Recognition of a Leptospira YCII-related protein by a nanobody

A tryptophan sat on a helix of the target, a YCII-related domain-containing protein from Leptospira, with a methionine and a phenylalanine on neighboring turns. This helix and a nearby Ser-Gly-Gly-His loop formed the core of the site addressed by a 121-residue nanobody. Nothing described here was made or assayed, and all structures and binding effects are computed predictions.

Target sequence: MMKKYLFLSVGFEKPTQEIMQAWGKWFSSIKDRLADSGGHFAIGREVTRKGTIQLPLDLNSITGYIIVNAENMDQAEEIARNCPIITSLKIFEIMSAKG

Starting nanobody: QVQLVESGGGSVQAGGSLRLSCAASGVTDFLDRQGWFRQAPGKQREFVAAIYVFFGWPYYADSVKGRFTITRDNAKNTMYLQMDSLKPEDTAVYYCNALFIIGPDDTETYWGQGTQVTVSS

The two are predicted to dock like this:
Amino acid sequence: MMKKYLFLSVGFEKPTQEIMQAWGKWFSSIKDRLADSGGHFAIGREVTRKGTIQLPLDLNSITGYIIVNAENMDQAEEIARNCPIITSLKIFEIMSAKG
Amino acid sequence: QVQLVESGGGSVQAGGSLRLSCAASGVTDFLDRQGWFRQAPGKQREFVAAIYVFFGWPYYADSVKGRFTITRDNAKNTMYLQMDSLKPEDTAVYYCNALFIIGPDDTETYWGQGTQVTVSS
């Protein structure tokens, strides 16, 4: 049974053509697993009970998302193996809605 | 199949502005980047600008940097080229393209029909 996994890319560096092309090759290698090829984030804010915080864009920032189909977390990790990450790639299983 | 349709071309005086659009349909593979090229009469087609779709990062030919701005509306699969401070040497047919990565070392490129931009002195 296929499940959906959210990948959050972590870390910002100004992209070079070499980095962007490496991501393109990785996307191509996993294209049959993509549920949503996602995108890189521009501006972020965090709304809290105390107000709104401007999110930073640094090596610890969440910089983009991708959604993949996989049977389990181990397979999701294998899909992520060769991702040309900056800092890390966080992987979350998306829970199905319950009836 | 992938289809690219340009619009927004026309005639303008030097110093003026135009905005080109390129709408993409039939997209079924990973779209890596979209771009603009131009060809003046008797010249080879030359690169103008491109944007990497996942990153949203543009890059430009030196001849247009600072005057042209490429953007993309991901929801509409439509790319735009804002052309400011136009010069007579910008006169050309402008073509949009889309580059798909279809394998580890394989790419596929689709081209639009072109739209004429004429800049008079």

Residues are numbered sequentially along each chain, without an antibody numbering scheme. Mutations were always in the nanobody, and each variant was compared with the parent sequence, meaning the best design up to that point.

1. Phe55Glu + Tyr59Phe was far inferior by the score. In the parent, CDR2 residue Phe55 lay against the target's Pro15, Met20, Trp23 and His40, and Tyr59 against its Gln17. The variant could not be docked with confidence. A carboxylate probably suited the largely nonpolar surroundings of position 55 poorly, although the two mutations were not separated.

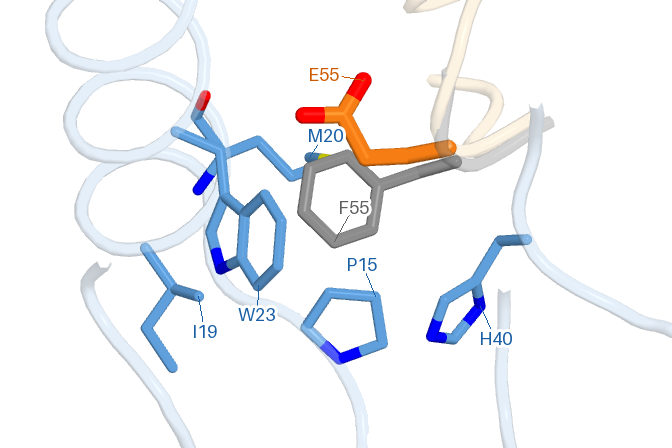
Phe55Glu laid onto the parent's pose near target Pro15, Met20, Trp23 and His40, with the old side chain gray, the new one orange and target residues blue. Throughout, dashed lines are the polar contacts of just the one model drawn; the discussion ignores those that don't recur across predictions.

2. Phe30Tyr + Thr107Glu scored as superior and became the parent sequence. In CDR1, Tyr30 rested on the target's Phe27 and Ser37 just as phenylalanine had, while CDR3 position 107 made no lasting contact in either form. Nanobody Phe55 lost its contact with target Pro15. These contacts did not explain the gain.

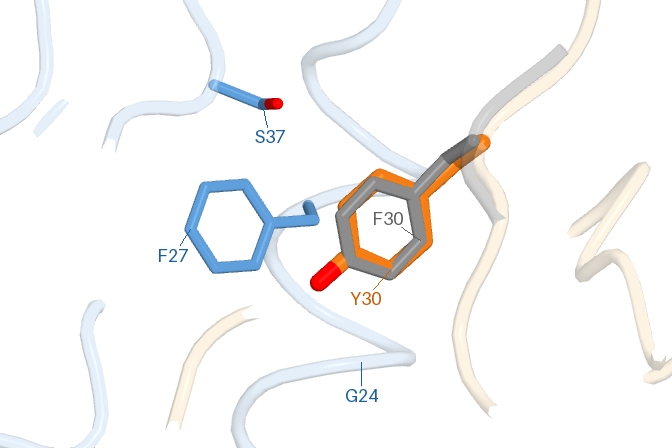
Phe30Tyr beside target Gly24, Phe27 and Ser37.

3. Asp32Val + Trp57Ile proved markedly inferior and gave no reliable binding geometry. Asp32 of CDR1 had only grazed the target's Met20 and Gly24, whereas Trp57 of CDR2 had covered its Lys14, Pro15 and Met20. Isoleucine may have been a poor substitute for that flat ring, but the valine could also have contributed.

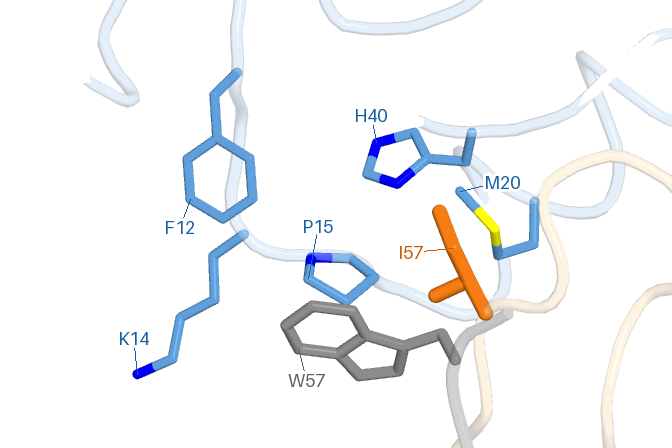
Trp57Ile near target Lys14, Pro15 and Met20.

4. With Arg33Tyr + Pro104Glu, the score marked the variant as much inferior, and its placement was uncertain. Arg33 in CDR1 had scarcely reached target Gln21, and Pro104 in CDR3 had scarcely reached target Lys25. Such light contacts could not account for the loss, which may have reflected altered loop shape or charge.

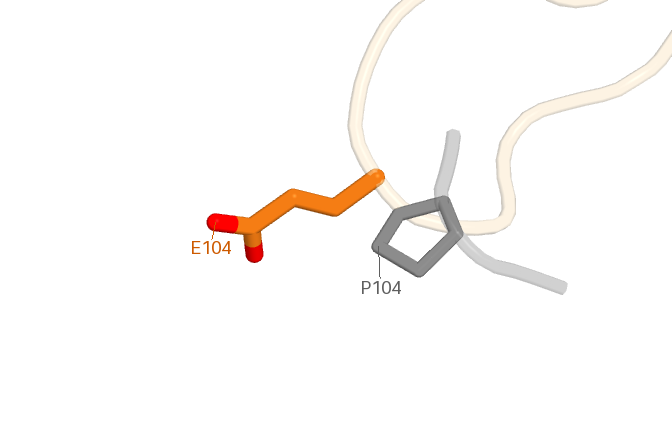
Pro104Glu laid onto the parent's pose, with no target residue close enough to be drawn.

5. Phe54Asn + Trp57Phe was also far inferior, with no dependable model of the complex. Phe54 of CDR2 had packed against the target's Trp23, Phe27, Gly38, Gly39 and Ile66, and formed a main-chain hydrogen bond with its His40. Small, polar asparagine presumably could not fill that space, although the smaller ring at 57 may have added to the loss.

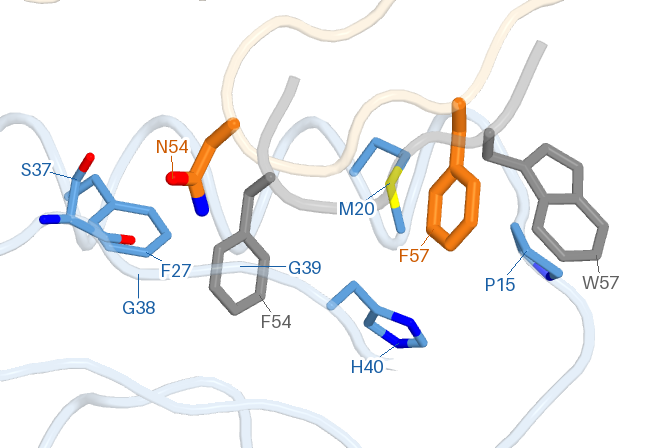
Phe54Asn + Trp57Phe near target Pro15, Met20, Phe27 and His40.

6. Ile102Trp, alone, was inferior by a wide margin. The backbone of this CDR3 residue had been hydrogen-bonded to target Lys31, and the variant found no convincing pose. The bulky indole may have prevented the loop from settling against the helix.

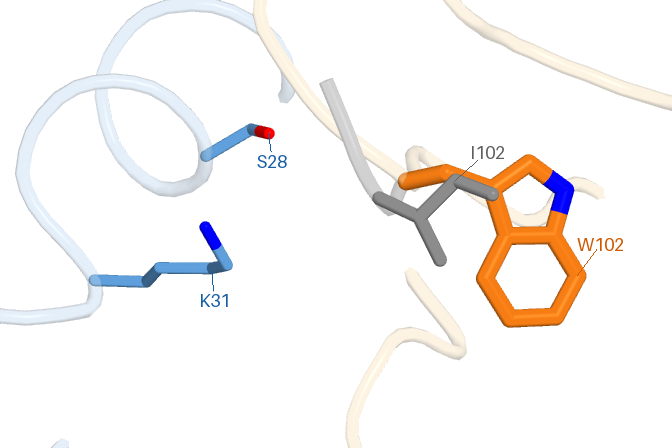
Ile102Trp beside target Ser28 and Lys31.

7. Phe54Tyr + Trp57Tyr was superior by the score and was carried forward. Tyr54 kept the phenylalanine's contacts, including the main-chain bond, and added packing against the target's Ser37 and His40. Tyr57 stayed on target Pro15 and Met20 but gave up Lys14. Fuller occupation of the space at 54 was a plausible cause, though neither mutation was tried alone.

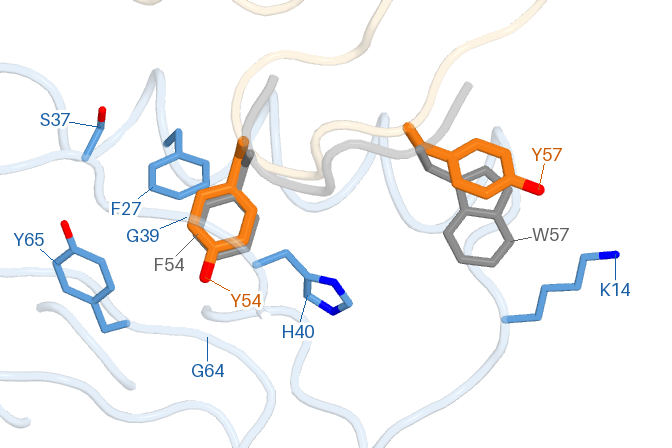
Phe54Tyr + Trp57Tyr near target Lys14, Phe27, Ser37, His40 and Tyr65.

8. Phe55Arg gave a greatly inferior score. The ring's packing on the target's Pro15, Met20, Trp23 and His40 was replaced by no credible arrangement. This single mutation showed that position 55 mattered in itself, probably because a flexible, charged chain could not reproduce a flat hydrophobic surface.

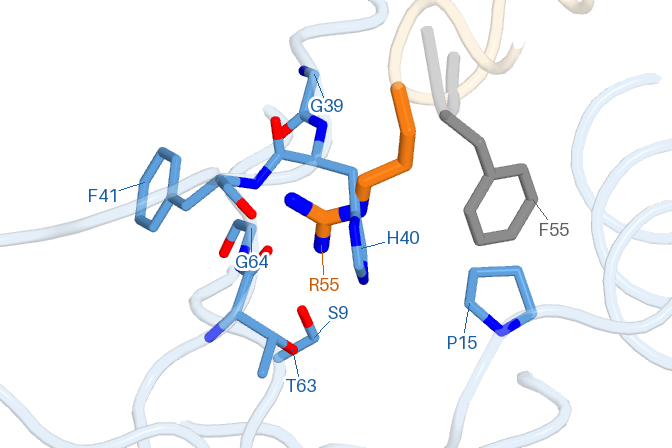
Phe55Arg laid onto the parent's pose near target Ser9, Pro15, His40 and Phe41.

9. Phe55Ala + Gly103Lys came out far inferior. Ala55 reached only target Met20, while Lys103 in CDR3 brushed target Ser28 as glycine had. Nanobody Ile101 lost its backbone hydrogen bond to that serine. New contacts elsewhere, including a bond from nanobody Ile102 to target Lys31, apparently could not compensate for the missing ring and the change in CDR3.

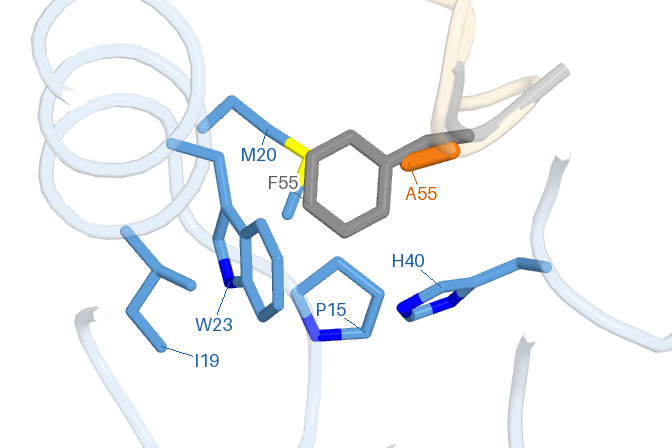
Phe55Ala near target Pro15, Met20, Trp23 and His40.

10. Tyr57Trp + Ile101Tyr was about level with the parent, which was retained. Trp57 regained target Lys14. In CDR3, Tyr101 kept isoleucine's packing on target Gly24 and Lys25 and its backbone bond to Ser28, but no longer packed on that serine. Both positions seemed to accept either residue, unless opposing effects cancelled.

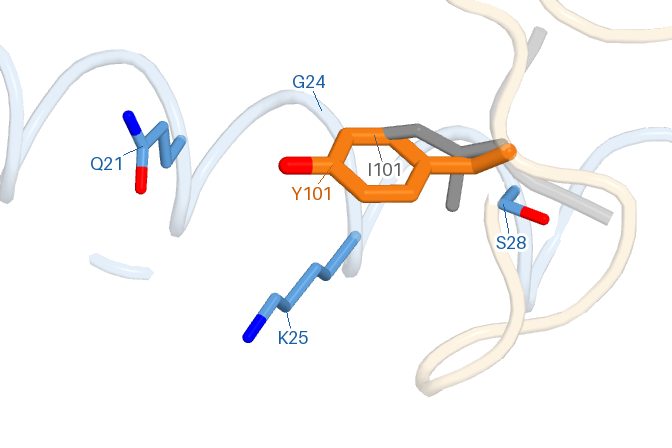
Ile101Tyr beside target Gln21, Gly24, Lys25 and Ser28.

11. The score placed Asp29Gln + Tyr54Thr as strongly inferior. Neutral Gln29 in CDR1 lost the salt bridge that aspartate had made with target Lys31. Thr54 retained only target Phe27 from the tyrosine's broad footprint and lacked the main-chain bond to His40. Either loss could have been costly.

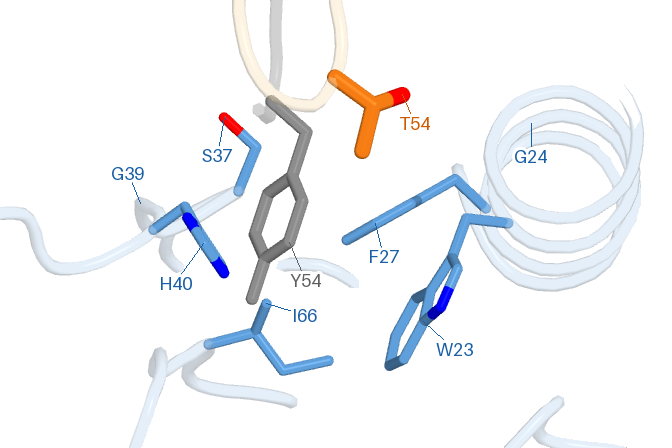
Tyr54Thr near target Trp23, Phe27, His40 and Ile66.

12. Asp32Thr was inferior to the parent. Aspartate had lightly touched target Met20 and Gly24, and threonine touched only Gly24. So small a difference hardly explained the result, and the aspartate may instead have helped to organize the nanobody's own loops.

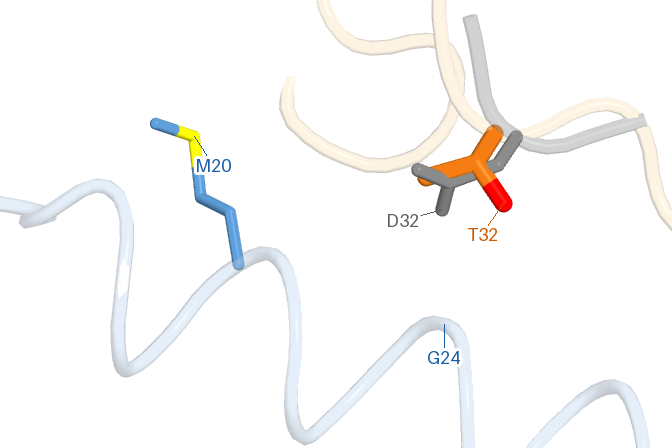
Asp32Thr beside target Met20 and Gly24.

13. Tyr30Leu + Phe55Asp fared far worse, its score greatly inferior and its pose unresolved. In this parent, Tyr30 lay on the target's Gly24, Phe27 and Ser28. Its ring was removed together with that of Phe55, whose nonpolar site seemed ill suited to aspartate, so leucine could not be judged separately.

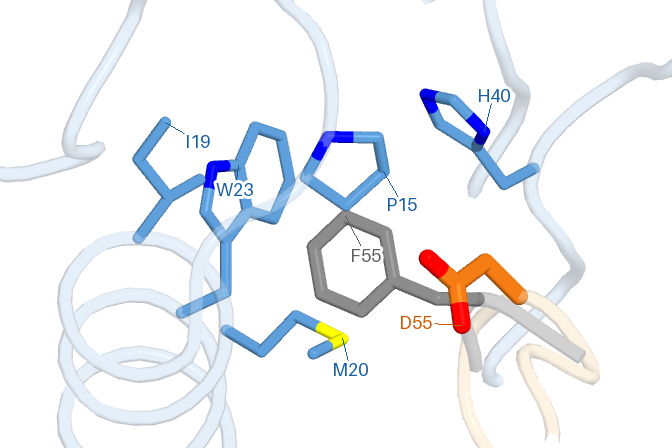
Phe55Asp laid onto the parent's pose near target Pro15, Met20, Trp23 and His40.

14. Tyr30Asn yielded an inferior score. Asparagine made no persistent contact where tyrosine had covered the target helix. The salt bridge from nanobody Asp29 to target Lys31 also disappeared, and the backbone bond to target Ser28 shifted from Ile101 to Gly103. The ring may therefore have helped to position its neighbors.

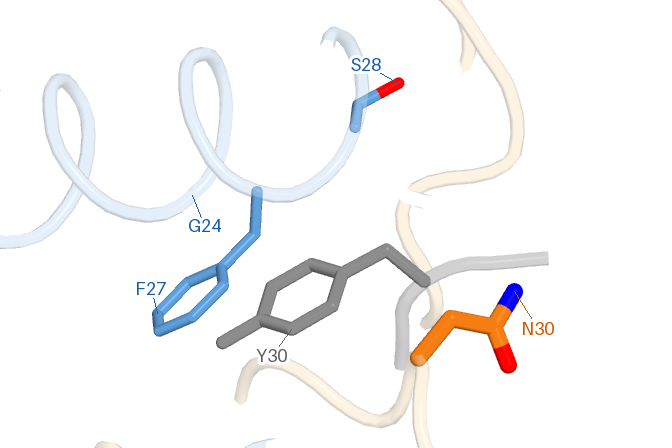
Tyr30Asn beside target Gly24, Phe27 and Ser28.

15. Tyr52Gln + Phe55Thr ranked as far inferior and had no trustworthy pose. Both CDR2 rings had packed on target Met20, whose flexible thioether side chain generally pairs well with aromatics. Two smaller polar residues probably left it poorly covered, but their separate effects were unknown.

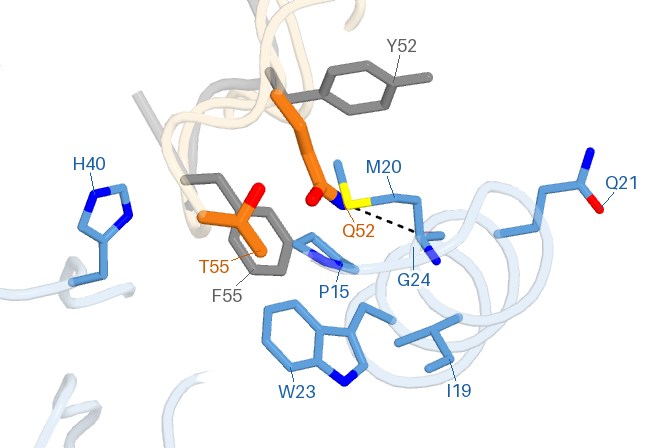
Tyr52Gln + Phe55Thr near target Pro15, Met20, Gln21 and Trp23.

16. Arg33Asn + Gly103Arg was inferior by the score. Asn33 lost arginine's faint contact with target Gln21, and Arg103 only skimmed target Ser28. As in the Lys103 variant, nanobody Ile101 lost its bond to Ser28 while Ile102 gained one to target Lys31. Replacing glycine may have shifted CDR3, although neither variant isolated that mutation.

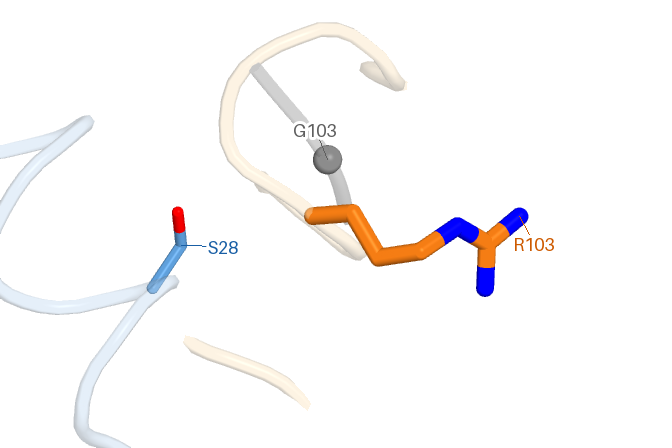
Gly103Arg beside target Ser28.

17. Tyr30Phe left the score essentially unchanged, and tyrosine was kept. Phenylalanine still packed on target Phe27, though no longer on Gly24 or Ser28. Taken with the asparagine result, this suggested that the ring mattered more than the hydroxyl, and it left the gain in variant 2 unexplained.

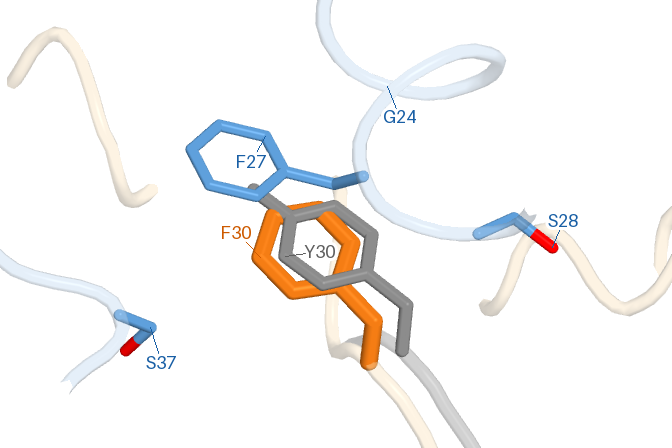
Tyr30Phe beside target Gly24, Phe27, Ser28 and Ser37.

18. Ile102Pro earned a superior score and replaced the parent. Isoleucine had by then only grazed target Ser28, whereas the proline backbone accepted a hydrogen bond from target Lys31. Nanobody Tyr30 exchanged target Gly24 for Ser37, and Tyr54 gained a bond to the backbone of target Tyr65. Both bonds had also appeared in inferior variants, so compact, rigid proline may have helped chiefly by steadying the loop.

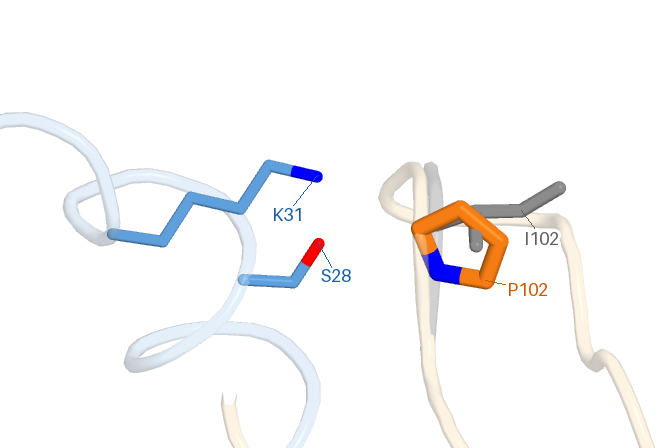
Ile102Pro beside target Ser28 and Lys31.

19. Asp32Tyr was far inferior by the score. Where aspartate had barely met the helix, tyrosine packed on target Met20, Gln21 and Gly24 and hydrogen-bonded to the backbone of the first two. However, nanobody Tyr52 lost its packing and hydrogen bond with Gln21, and Tyr30 lost target Ser37. The new ring appeared to displace established interactions, and may also have lacked a structural role played by aspartate.

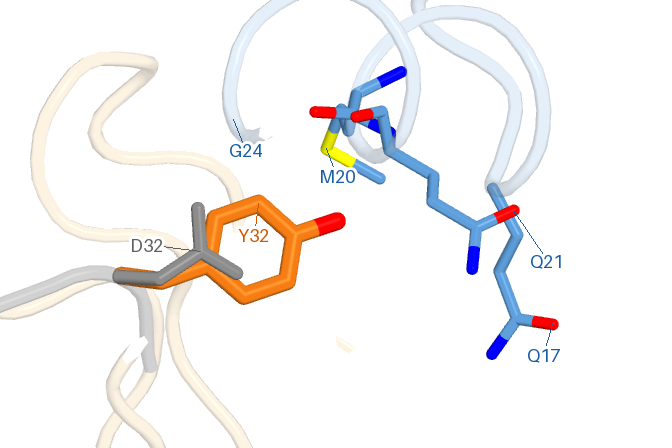
Asp32Tyr beside target Gln17, Met20, Gln21 and Gly24.

The best design was variant 18, which carried Phe30Tyr + Phe54Tyr + Trp57Tyr + Ile102Pro + Thr107Glu. It was far superior to the starting nanobody by the score, and its interface was modelled with confidence.

Final nanobody: QVQLVESGGGSVQAGGSLRLSCAASGVTDYLDRQGWFRQAPGKQREFVAAIYVYFGYPYYADSVKGRFTITRDNAKNTMYLQMDSLKPEDTAVYYCNALFIPGPDDEETYWGQGTQVTVSS

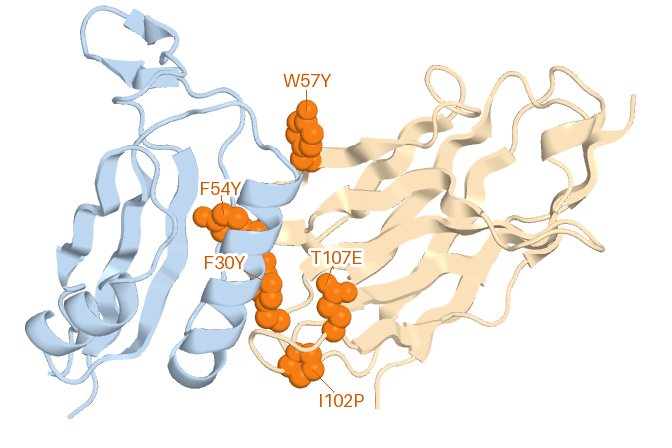
The whole final complex, with the target pale blue, the nanobody pale orange and the side chains that differ from the start shown as orange spheres.

The predictions favored an aromatic CDR2 at the center of the interface. Tyr54 lay between the target's Trp23, Phe27, Ile66 and glycine-rich loop, with hydrogen bonds to the backbone of His40 and Tyr65. Phe55 covered target Pro15, Met20, Trp23 and His40, and tyrosine or tryptophan at 57 extended that cover. Tyr52 packed on target Met20 and hydrogen-bonded to Gln17 and Gln21, with Tyr59 also resting on Gln17.

Further along the helix, the models favored an aromatic ring at nanobody position 30 against target Phe27, and Asp29 and the backbone of Pro102 facing target Lys31, with Ile101 on Gly24 and Ser28. They disfavored variants with small or charged residues at 55, small polar residues at 30 or 54, or tryptophan at 102. Asp32, Arg33 and Gly103 were best left alone despite their slight contacts, although only Asp32 was mutated in isolation.